Designing a minibinder against Halomonadaceae maleylacetoacetate isomerase

Target sequence: MILHDYFRSSSAFRVRIALNIKGIGYETKVQDLDQQSNRSKGYLRVNGFGLIPALEDGEVRIAQSGAIIEYLEEKYSSPALLPLDPAGRARVRSLFYQIVCDTHPLTTRRVASYLQQNINATQNDVSMWKLAWLRDGLMGMEEVLASNSTGDFCHGNQPTLADIGLAPQVYSALSLGLRLDDMPTVSRIYSMCLELPAFQRAHPDNC

Starting binder: MLEELKKLYKKAAKRGNEEDWLGLFRIKRIYEKYKENGGKDKEKVLKELREMKEEFEKTGKESAKDVIKILEKFIKELE

This is the structural model for those sequences.
Amino acid sequence: MILHDYFRSSSAFRVRIALNIKGIGYETKVQDLDQQSNRSKGYLRVNGFGLIPALEDGEVRIAQSGAIIEYLEEKYSSPALLPLDPAGRARVRSLFYQIVCDTHPLTTRRVASYLQQNINATQNDVSMWKLAWLRDGLMGMEEVLASNSTGDFCHGNQPTLADIGLAPQVYSALSLGLRLDDMPTVSRIYSMCLELPAFQRAHPDNC
Amino acid sequence: MLEELKKLYKKAAKRGNEEDWLGLFRIKRIYEKYKENGGKDKEKVLKELREMKEEFEKTGKESAKDVIKILEKFIKELE
Repeated sequence: MILHDYFRSSSAFRVRIALNIKGIGYETKVQDLDQQSNRSKGYLRVNGFGLIPALEDGEVRIAQSGAIIEYLEEKYSSPALLPLDPAGRARVRSLFYQIVCDTHPLTTRRVASYLQQNINATQNDVSMWKLAWLRDGLMGMEEVLASNSTGDFCHGNQPTLADIGLAPQVYSALSLGLRLDDMPTVSRIYSMCLELPAFQRAHPDNC
Repeated sequence: MLEELKKLYKKAAKRGNEEDWLGLFRIKRIYEKYKENGGKDKEKVLKELREMKEEFEKTGKESAKDVIKILEKFIKELE
């Protein structure tokens, strides 16, 4: 099993966590985003979108961190990353997709580059742009996590797909200087995730 | 209880057995919350421990044996 990875990628961080929780051995192929290796003809044959992560499992080739993780969940049922009940499954996915679809894409390298190159945004403008959307997304998570369904983690007392989405996003936000003082539930869950070896080994500082 | 859990944590983390580590972590959290609550929710804790034991027994995995043994000890202490 091969993961096309870059250690600073929030989306690849999600897949590293999932592989570690499942206890799945994998080979890392580094796609250096700083050198645009993800746009090479060789990589585009693996993933035509030119984005990371991508997973190769024999002849199966999968892009999108969510699709990769759901593939792993179906192939390796334990430990489960989704609850059994339909409402719980929907809640976990909803929390994950609030990060993956509505928060993270606004903060990506390619959006920042477009703003600088085509809108004449300064580096400070880009930082404020990213912080605004990170704050908006994480405050939304905080509001939803004010729920009896929230436990030690986003949904109950075990990590789920929701935590796999949340923890990499919080790491990215903290790296940009976002304060979590008004997000006590998000902050608590992030700290809880960092106690788990699967999250520690996937952490960019340990790659 | 906590010292035995810590020892098993290190073994599970060193082996890279994330399922066992997650099981032991859940037991640790249940124990910590039970102690922090002054032992008030004993019946709720017993229900959770018994459900967790059934979950791990259904896996049939050799690796689940340490988790099951700790669950049995904890259940017995509360009964």

All structures and binding effects here were computed, and would have to be confirmed by experiment.

1. The first variant carried the binder swaps E18→L/L22→N. On helix 2, E18 had packed against target N20, I21 and A198 and formed a salt bridge with R201, while L22 lay against target P79, P159 and L196. Predicted affinity was far lower, and no reliable pose emerged. A polar asparagine probably suited leucine's nonpolar surroundings poorly, though the missing glutamate may also have mattered.

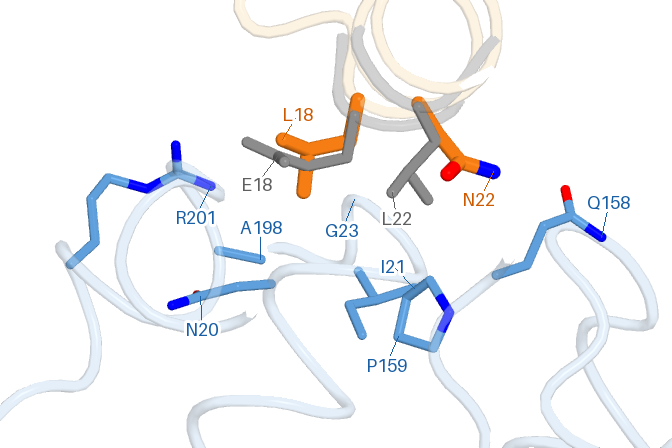
E18→L/L22→N near target I21, P159 and R201, with old side chains gray, new ones orange and target residues blue. Dashes in these pictures mark polar contacts in a single prediction; a bond that most other predictions lack is treated as absent in the text.

2. F25→N/R29→F changed a phenylalanine nestled among target F153, M192, E195 and L196, and an arginine that touched target M192 and paired with D152. The pair was predicted to destabilize the complex severely. The binder could not be placed with confidence, plausibly because a polar group now faced a largely hydrophobic patch and an uncharged ring faced the aspartate.

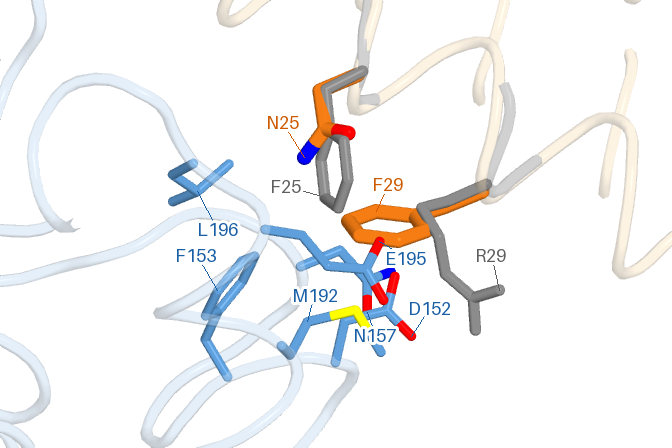
F25→N/R29→F beside target D152, F153, M192 and L196.

3. E18→Y/R26→H/R29→Y replaced the binder's partners for target R201 and D152, along with R26, which hydrogen-bonded to target Q158. A large predicted loss followed. With no dependable pose to inspect, giving up both salt bridges was one possible cause.

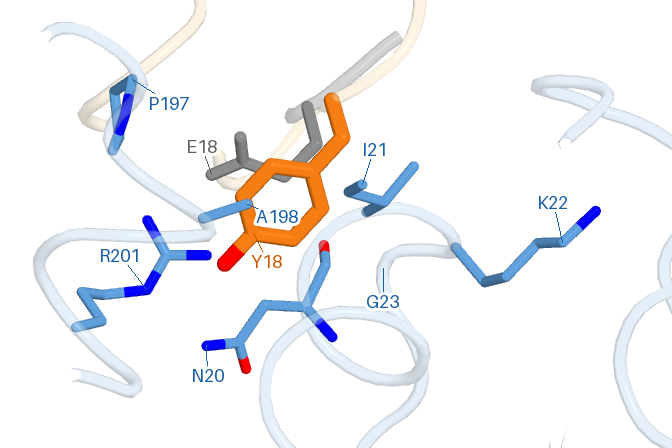
E18→Y near target N20, I21 and R201.

4. F25→Y/R29→Y/K33→Q added a hydroxyl to the ring against target F153 and removed the positive charges paired with target D152. The modelled interaction got much weaker, leaving the binding geometry uncertain. The aspartate may have needed a countercharge, or the hydroxyl may have been costly to bury.

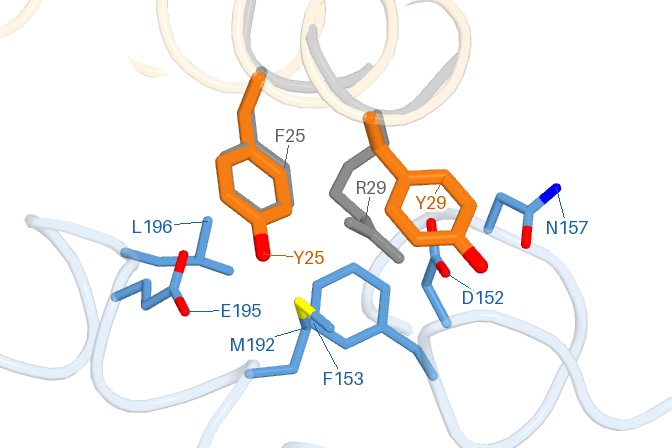
F25→Y/R29→Y with target D152, F153 and M192.

5. In E19→L/R26→Q/K33→S, the outgoing residues had hydrogen-bonded to target S78, hydrogen-bonded to target Q158 and paired with target D152, respectively. E19 also touched target P79. Predicted affinity decreased sharply, and no convincing pose was found. Leucine's side chain cannot hydrogen-bond and serine is short and neutral, so lost polar contacts were a likely cause.

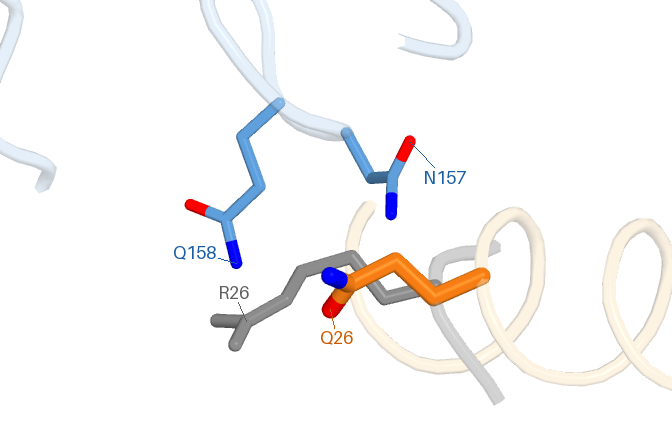
R26→Q next to target N157 and Q158.

6. F25→A/E55→L cut the ring against target F153, M192 and L196 down to a methyl group and replaced a helix 3 glutamate that only grazed target Q158. Predicted affinity was much lower, without a trustworthy pose. Since E55 was peripheral, the lost aromatic packing was the likelier explanation.

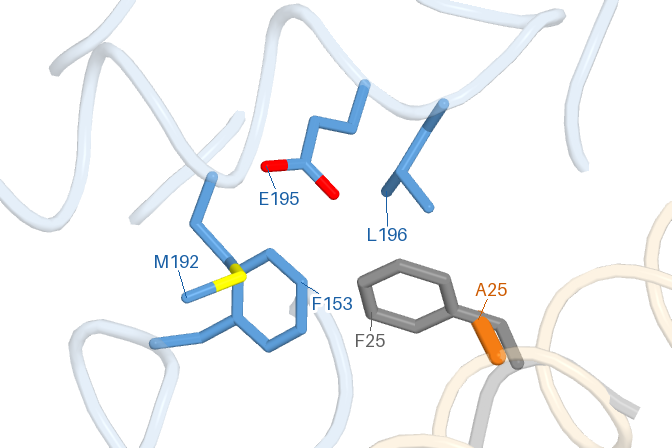
F25→A among target F153, M192, E195 and L196.

7. W21→K/F25→V/R29→Y altered successive turns of helix 2, which rested on target P197, the F153 patch and D152. This brought a large predicted loss and no well-defined complex. Removing both aromatics and a salt bridge probably left too little to anchor the helix.

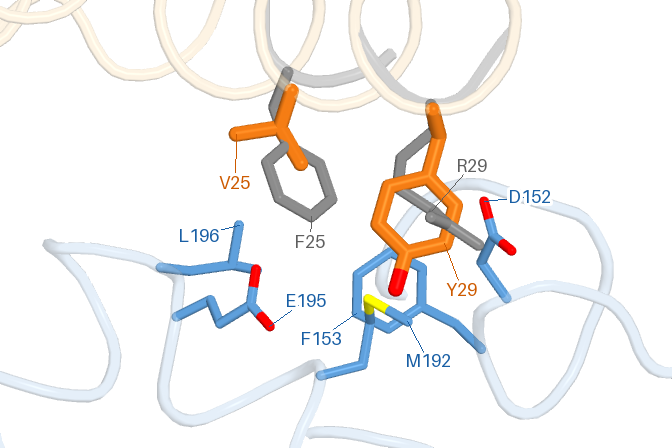
F25→V/R29→Y facing target D152, F153 and M192.

8. W21→Y/F25→Y/R26→M kept rings opposite target P197 and F153 but replaced the hydrogen-bond donor to target Q158. The modelled interaction became far weaker, and the pose was unreliable. As in variant 4, a hydroxyl at position 25 may have been unwelcome, although neither variant isolated it.

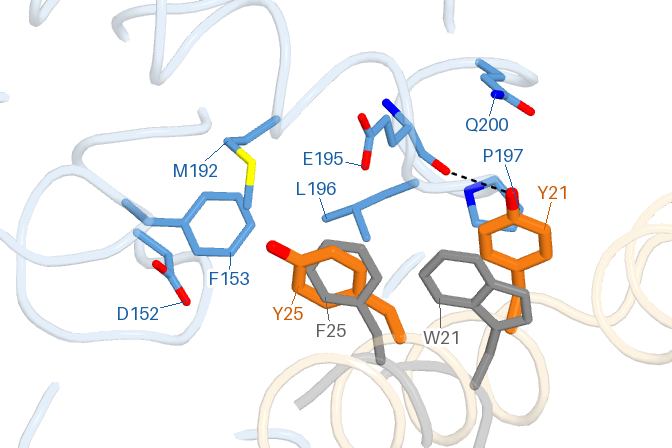
W21→Y/F25→Y near target F153, L196 and P197.

9. E18→N/K28→T exchanged the partner of target R201 for a shorter, neutral residue and replaced a lysine that brushed target E195. Predicted affinity was essentially unchanged, so the starting design remained the incumbent. N18 packed on target I21 and hydrogen-bonded to its backbone, while T28 made no lasting contact. Binder Y9 gained a hydrogen bond to the backbone of target E195, and binder W21 reached target A198. These contacts may have offset the missing salt bridge.

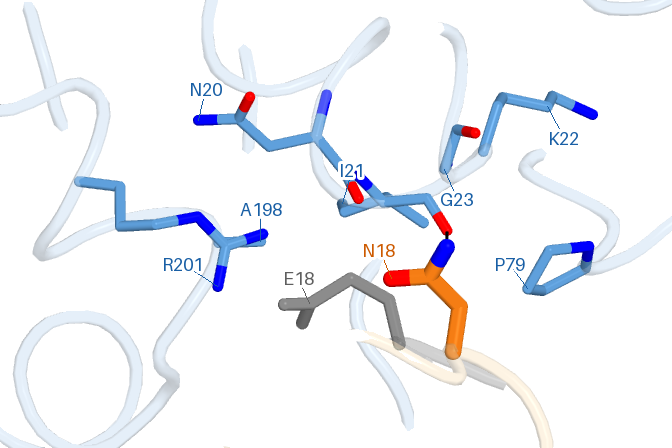
E18→N with target N20, I21 and R201.

10. W21→Y/Y31→K/D66→E put a smaller aromatic against target P197 and changed two positions with no stable target contact. Predicted affinity increased, and this variant became the incumbent. Y21 still packed on the proline, now joined by binder A13, and binder Y9 hydrogen-bonded to the backbone of target E195. The smaller ring may have let helix 1 settle closer, but K31 and E66, though still off the interface, could also have contributed.

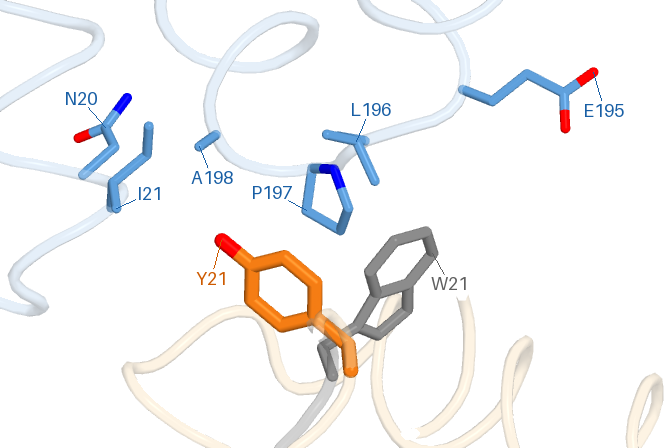
W21→Y beside target L196, P197 and A198.

11. R15→M/Y21→G/K61→M removed the ring on target P197, plus side chains that skimmed target R201 and S78. The swaps were predicted to destabilize the complex greatly. None of the new residues held a target contact, although binder Y9 now packed on P197. Glycine probably cost both packing and stability in helix 2.

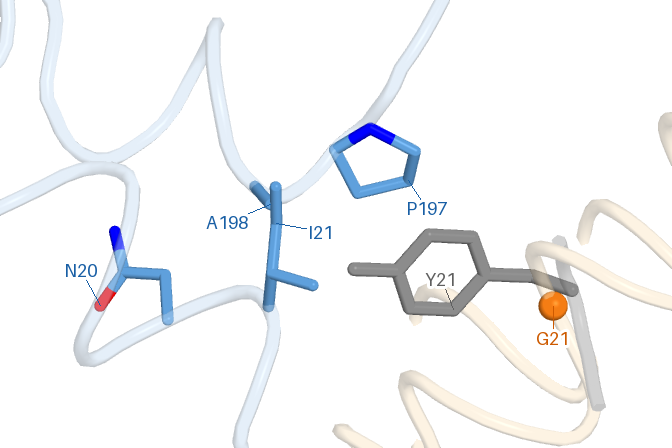
Y21→G near target I21, P197 and A198.

12. E18→R/Y21→F/R26→K changed a glutamate that in the incumbent only grazed target G23, the tyrosine on target P197 and the arginine against target Q158. Predicted affinity fell steeply, and no credible pose remained. The latter two swaps were conservative, so repulsion between the new arginine and target R201 was a plausible, untested explanation.

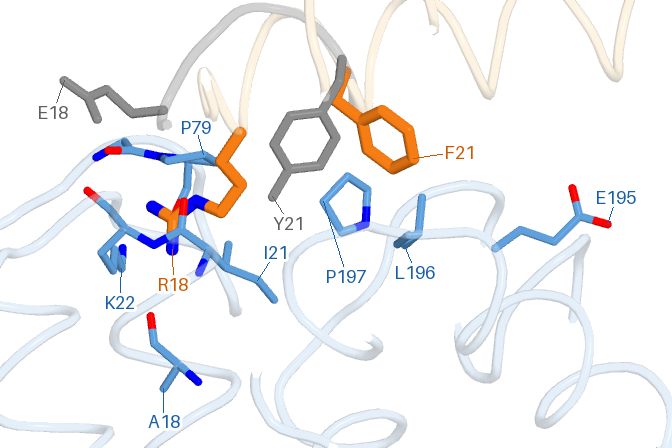
E18→R/Y21→F with target I21, P79 and P197.

13. Y9→M/R15→E, both on helix 1, replaced the tyrosine bonded to the backbone of target E195 and an arginine just touching target R201. The result was a predicted gain and a new incumbent. Neither new residue made a steady contact. Binder E18 gained packing on target A198, but binder A13 lost its packing on target P197 and binder K28 its salt bridge to target E195. These contacts did not explain the gain, though reversing a positive charge near R201 may have eased repulsion.

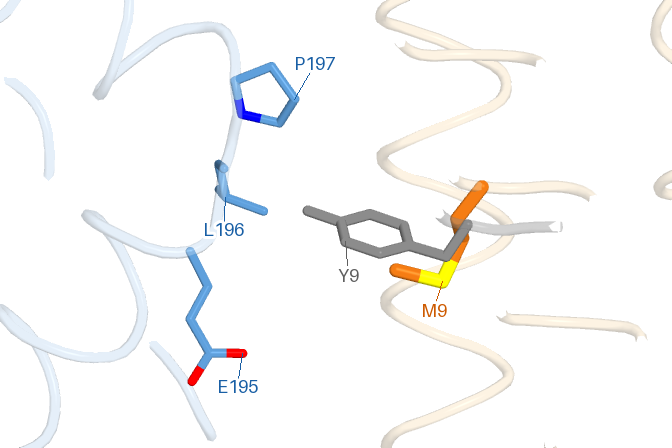
Y9→M near target E195, L196 and P197.

14. E18→D/Y21→L/L22→F shortened the glutamate now paired with target R201, replaced the ring on target L196 and P197, and enlarged the leucine against target P79 and P159. The modelled interaction got far weaker, with no secure placement of the binder. Phenylalanine may have crowded the leucine's site, or position 21 may have needed its ring.

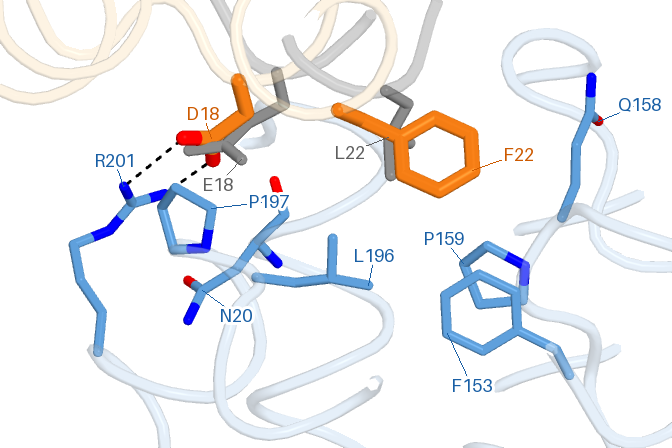
E18→D/L22→F among target P159, L196 and R201.

15. E18→Y/R26→E/R29→Q removed the charges paired with target R201 and D152 and made the residue against target Q158 acidic. Predicted affinity was far lower, and the pose was unresolved. Trading both arginines for an acid and an amide probably made this face too negative for D152.

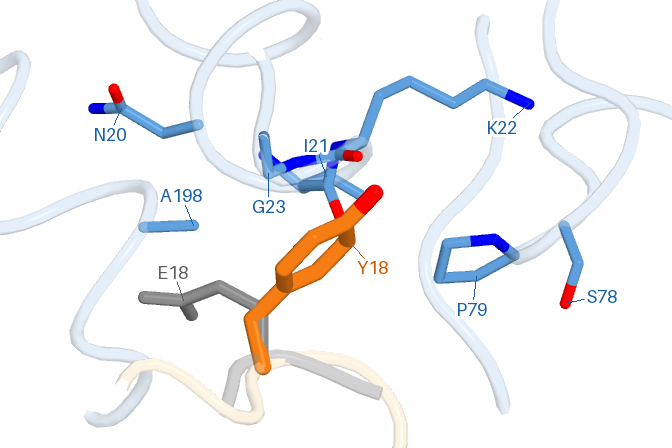
E18→Y beside target N20, I21 and A198.

16. A13→D/E18→M/R26→Q changed a helix 1 alanine at the edge of target P197, the glutamate paired with target R201 and the arginine against target Q158. The combination was predicted to stabilize the complex and became the incumbent. D13 packed on P197 and took over the salt bridge to R201, while M18 packed on target I21. Q26 touched target N157 and hydrogen-bonded to Q158. Binder E19 lost its packing on target P79, and binder K33 a hydrogen bond to N157. Moving the acid to helix 1 may have freed position 18 for nonpolar packing. Q26's presence here also suggested that the other swaps drove variant 5's predicted loss.

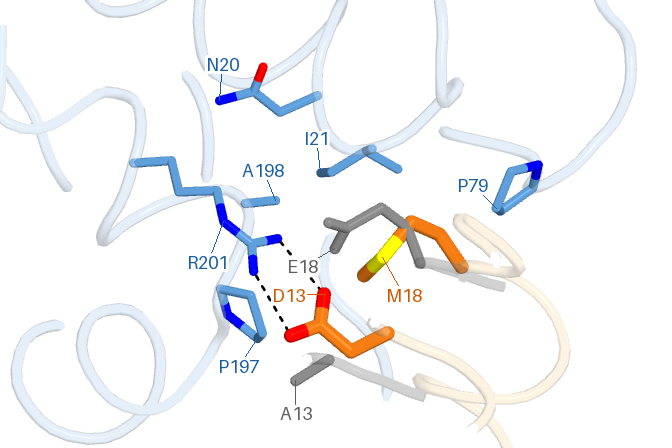
A13→D/E18→M with target I21, P197 and R201.

17. D13→Y/R29→K/E48→V replaced the partners of target R201 and D152, and a helix 3 glutamate hydrogen-bonded to target N157. Predicted affinity decreased, so the incumbent stayed. Y13 kept the packing on P197 but offered R201 only a hydrogen bond. K29 still touched target M192 but paired with target E195 instead of D152. V48 made no lasting contact, while binder M18 gained target P79. The new contacts apparently did not repay those lost.

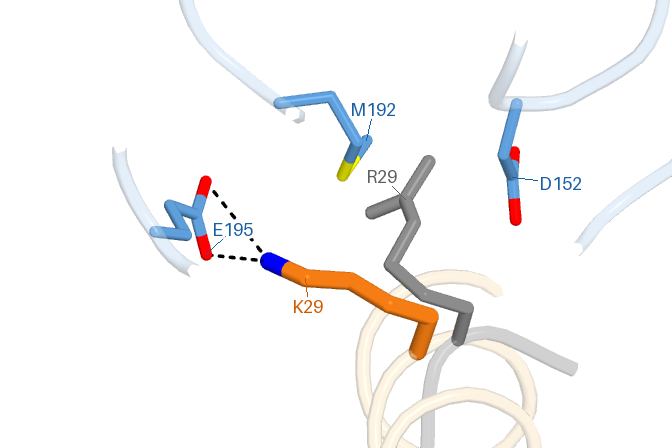
R29→K with target D152, M192 and E195.

Variant 16 was the best overall, with a confidently modelled interface and far higher predicted affinity than the start. It carried Y9→M/A13→D/R15→E/E18→M/W21→Y/R26→Q/Y31→K/D66→E.

Final binder: MLEELKKLMKKADKEGNMEDYLGLFQIKRIKEKYKENGGKDKEKVLKELREMKEEFEKTGKESAKEVIKILEKFIKELE

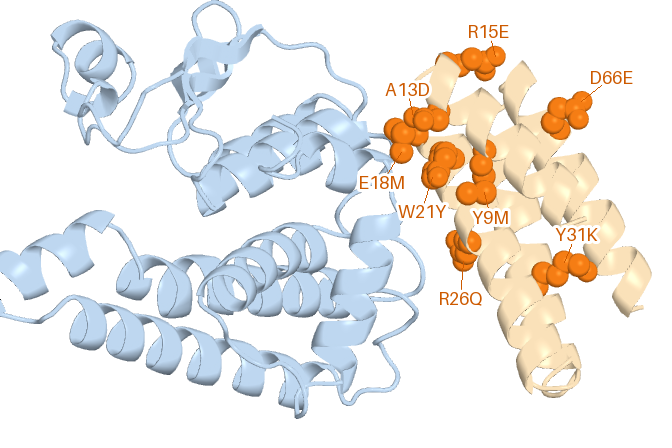
The final complex, with the target pale blue, the binder pale orange and side chains differing from the start as orange spheres.

For this target, the predictions favored a nonpolar core on binder helix 2: F25 against target F153, M192 and L196, L22 against target P79, P159 and L196, and an aromatic, best seen as Y21, on target P197. Around that core they favored an acid at binder position 13 for target R201, alongside M18 on target I21, and positive R29 and K33 for target D152. Binder E19, Q26 and E48 supplied hydrogen bonds to target S78, Q158 and N157, respectively.

Because swaps always came in groups, the cautions were inferences. The predictions argued against replacing binder L22, F25 or R29, stripping the ring from position 21, removing the countercharges to target D152, or placing positive charge near target R201.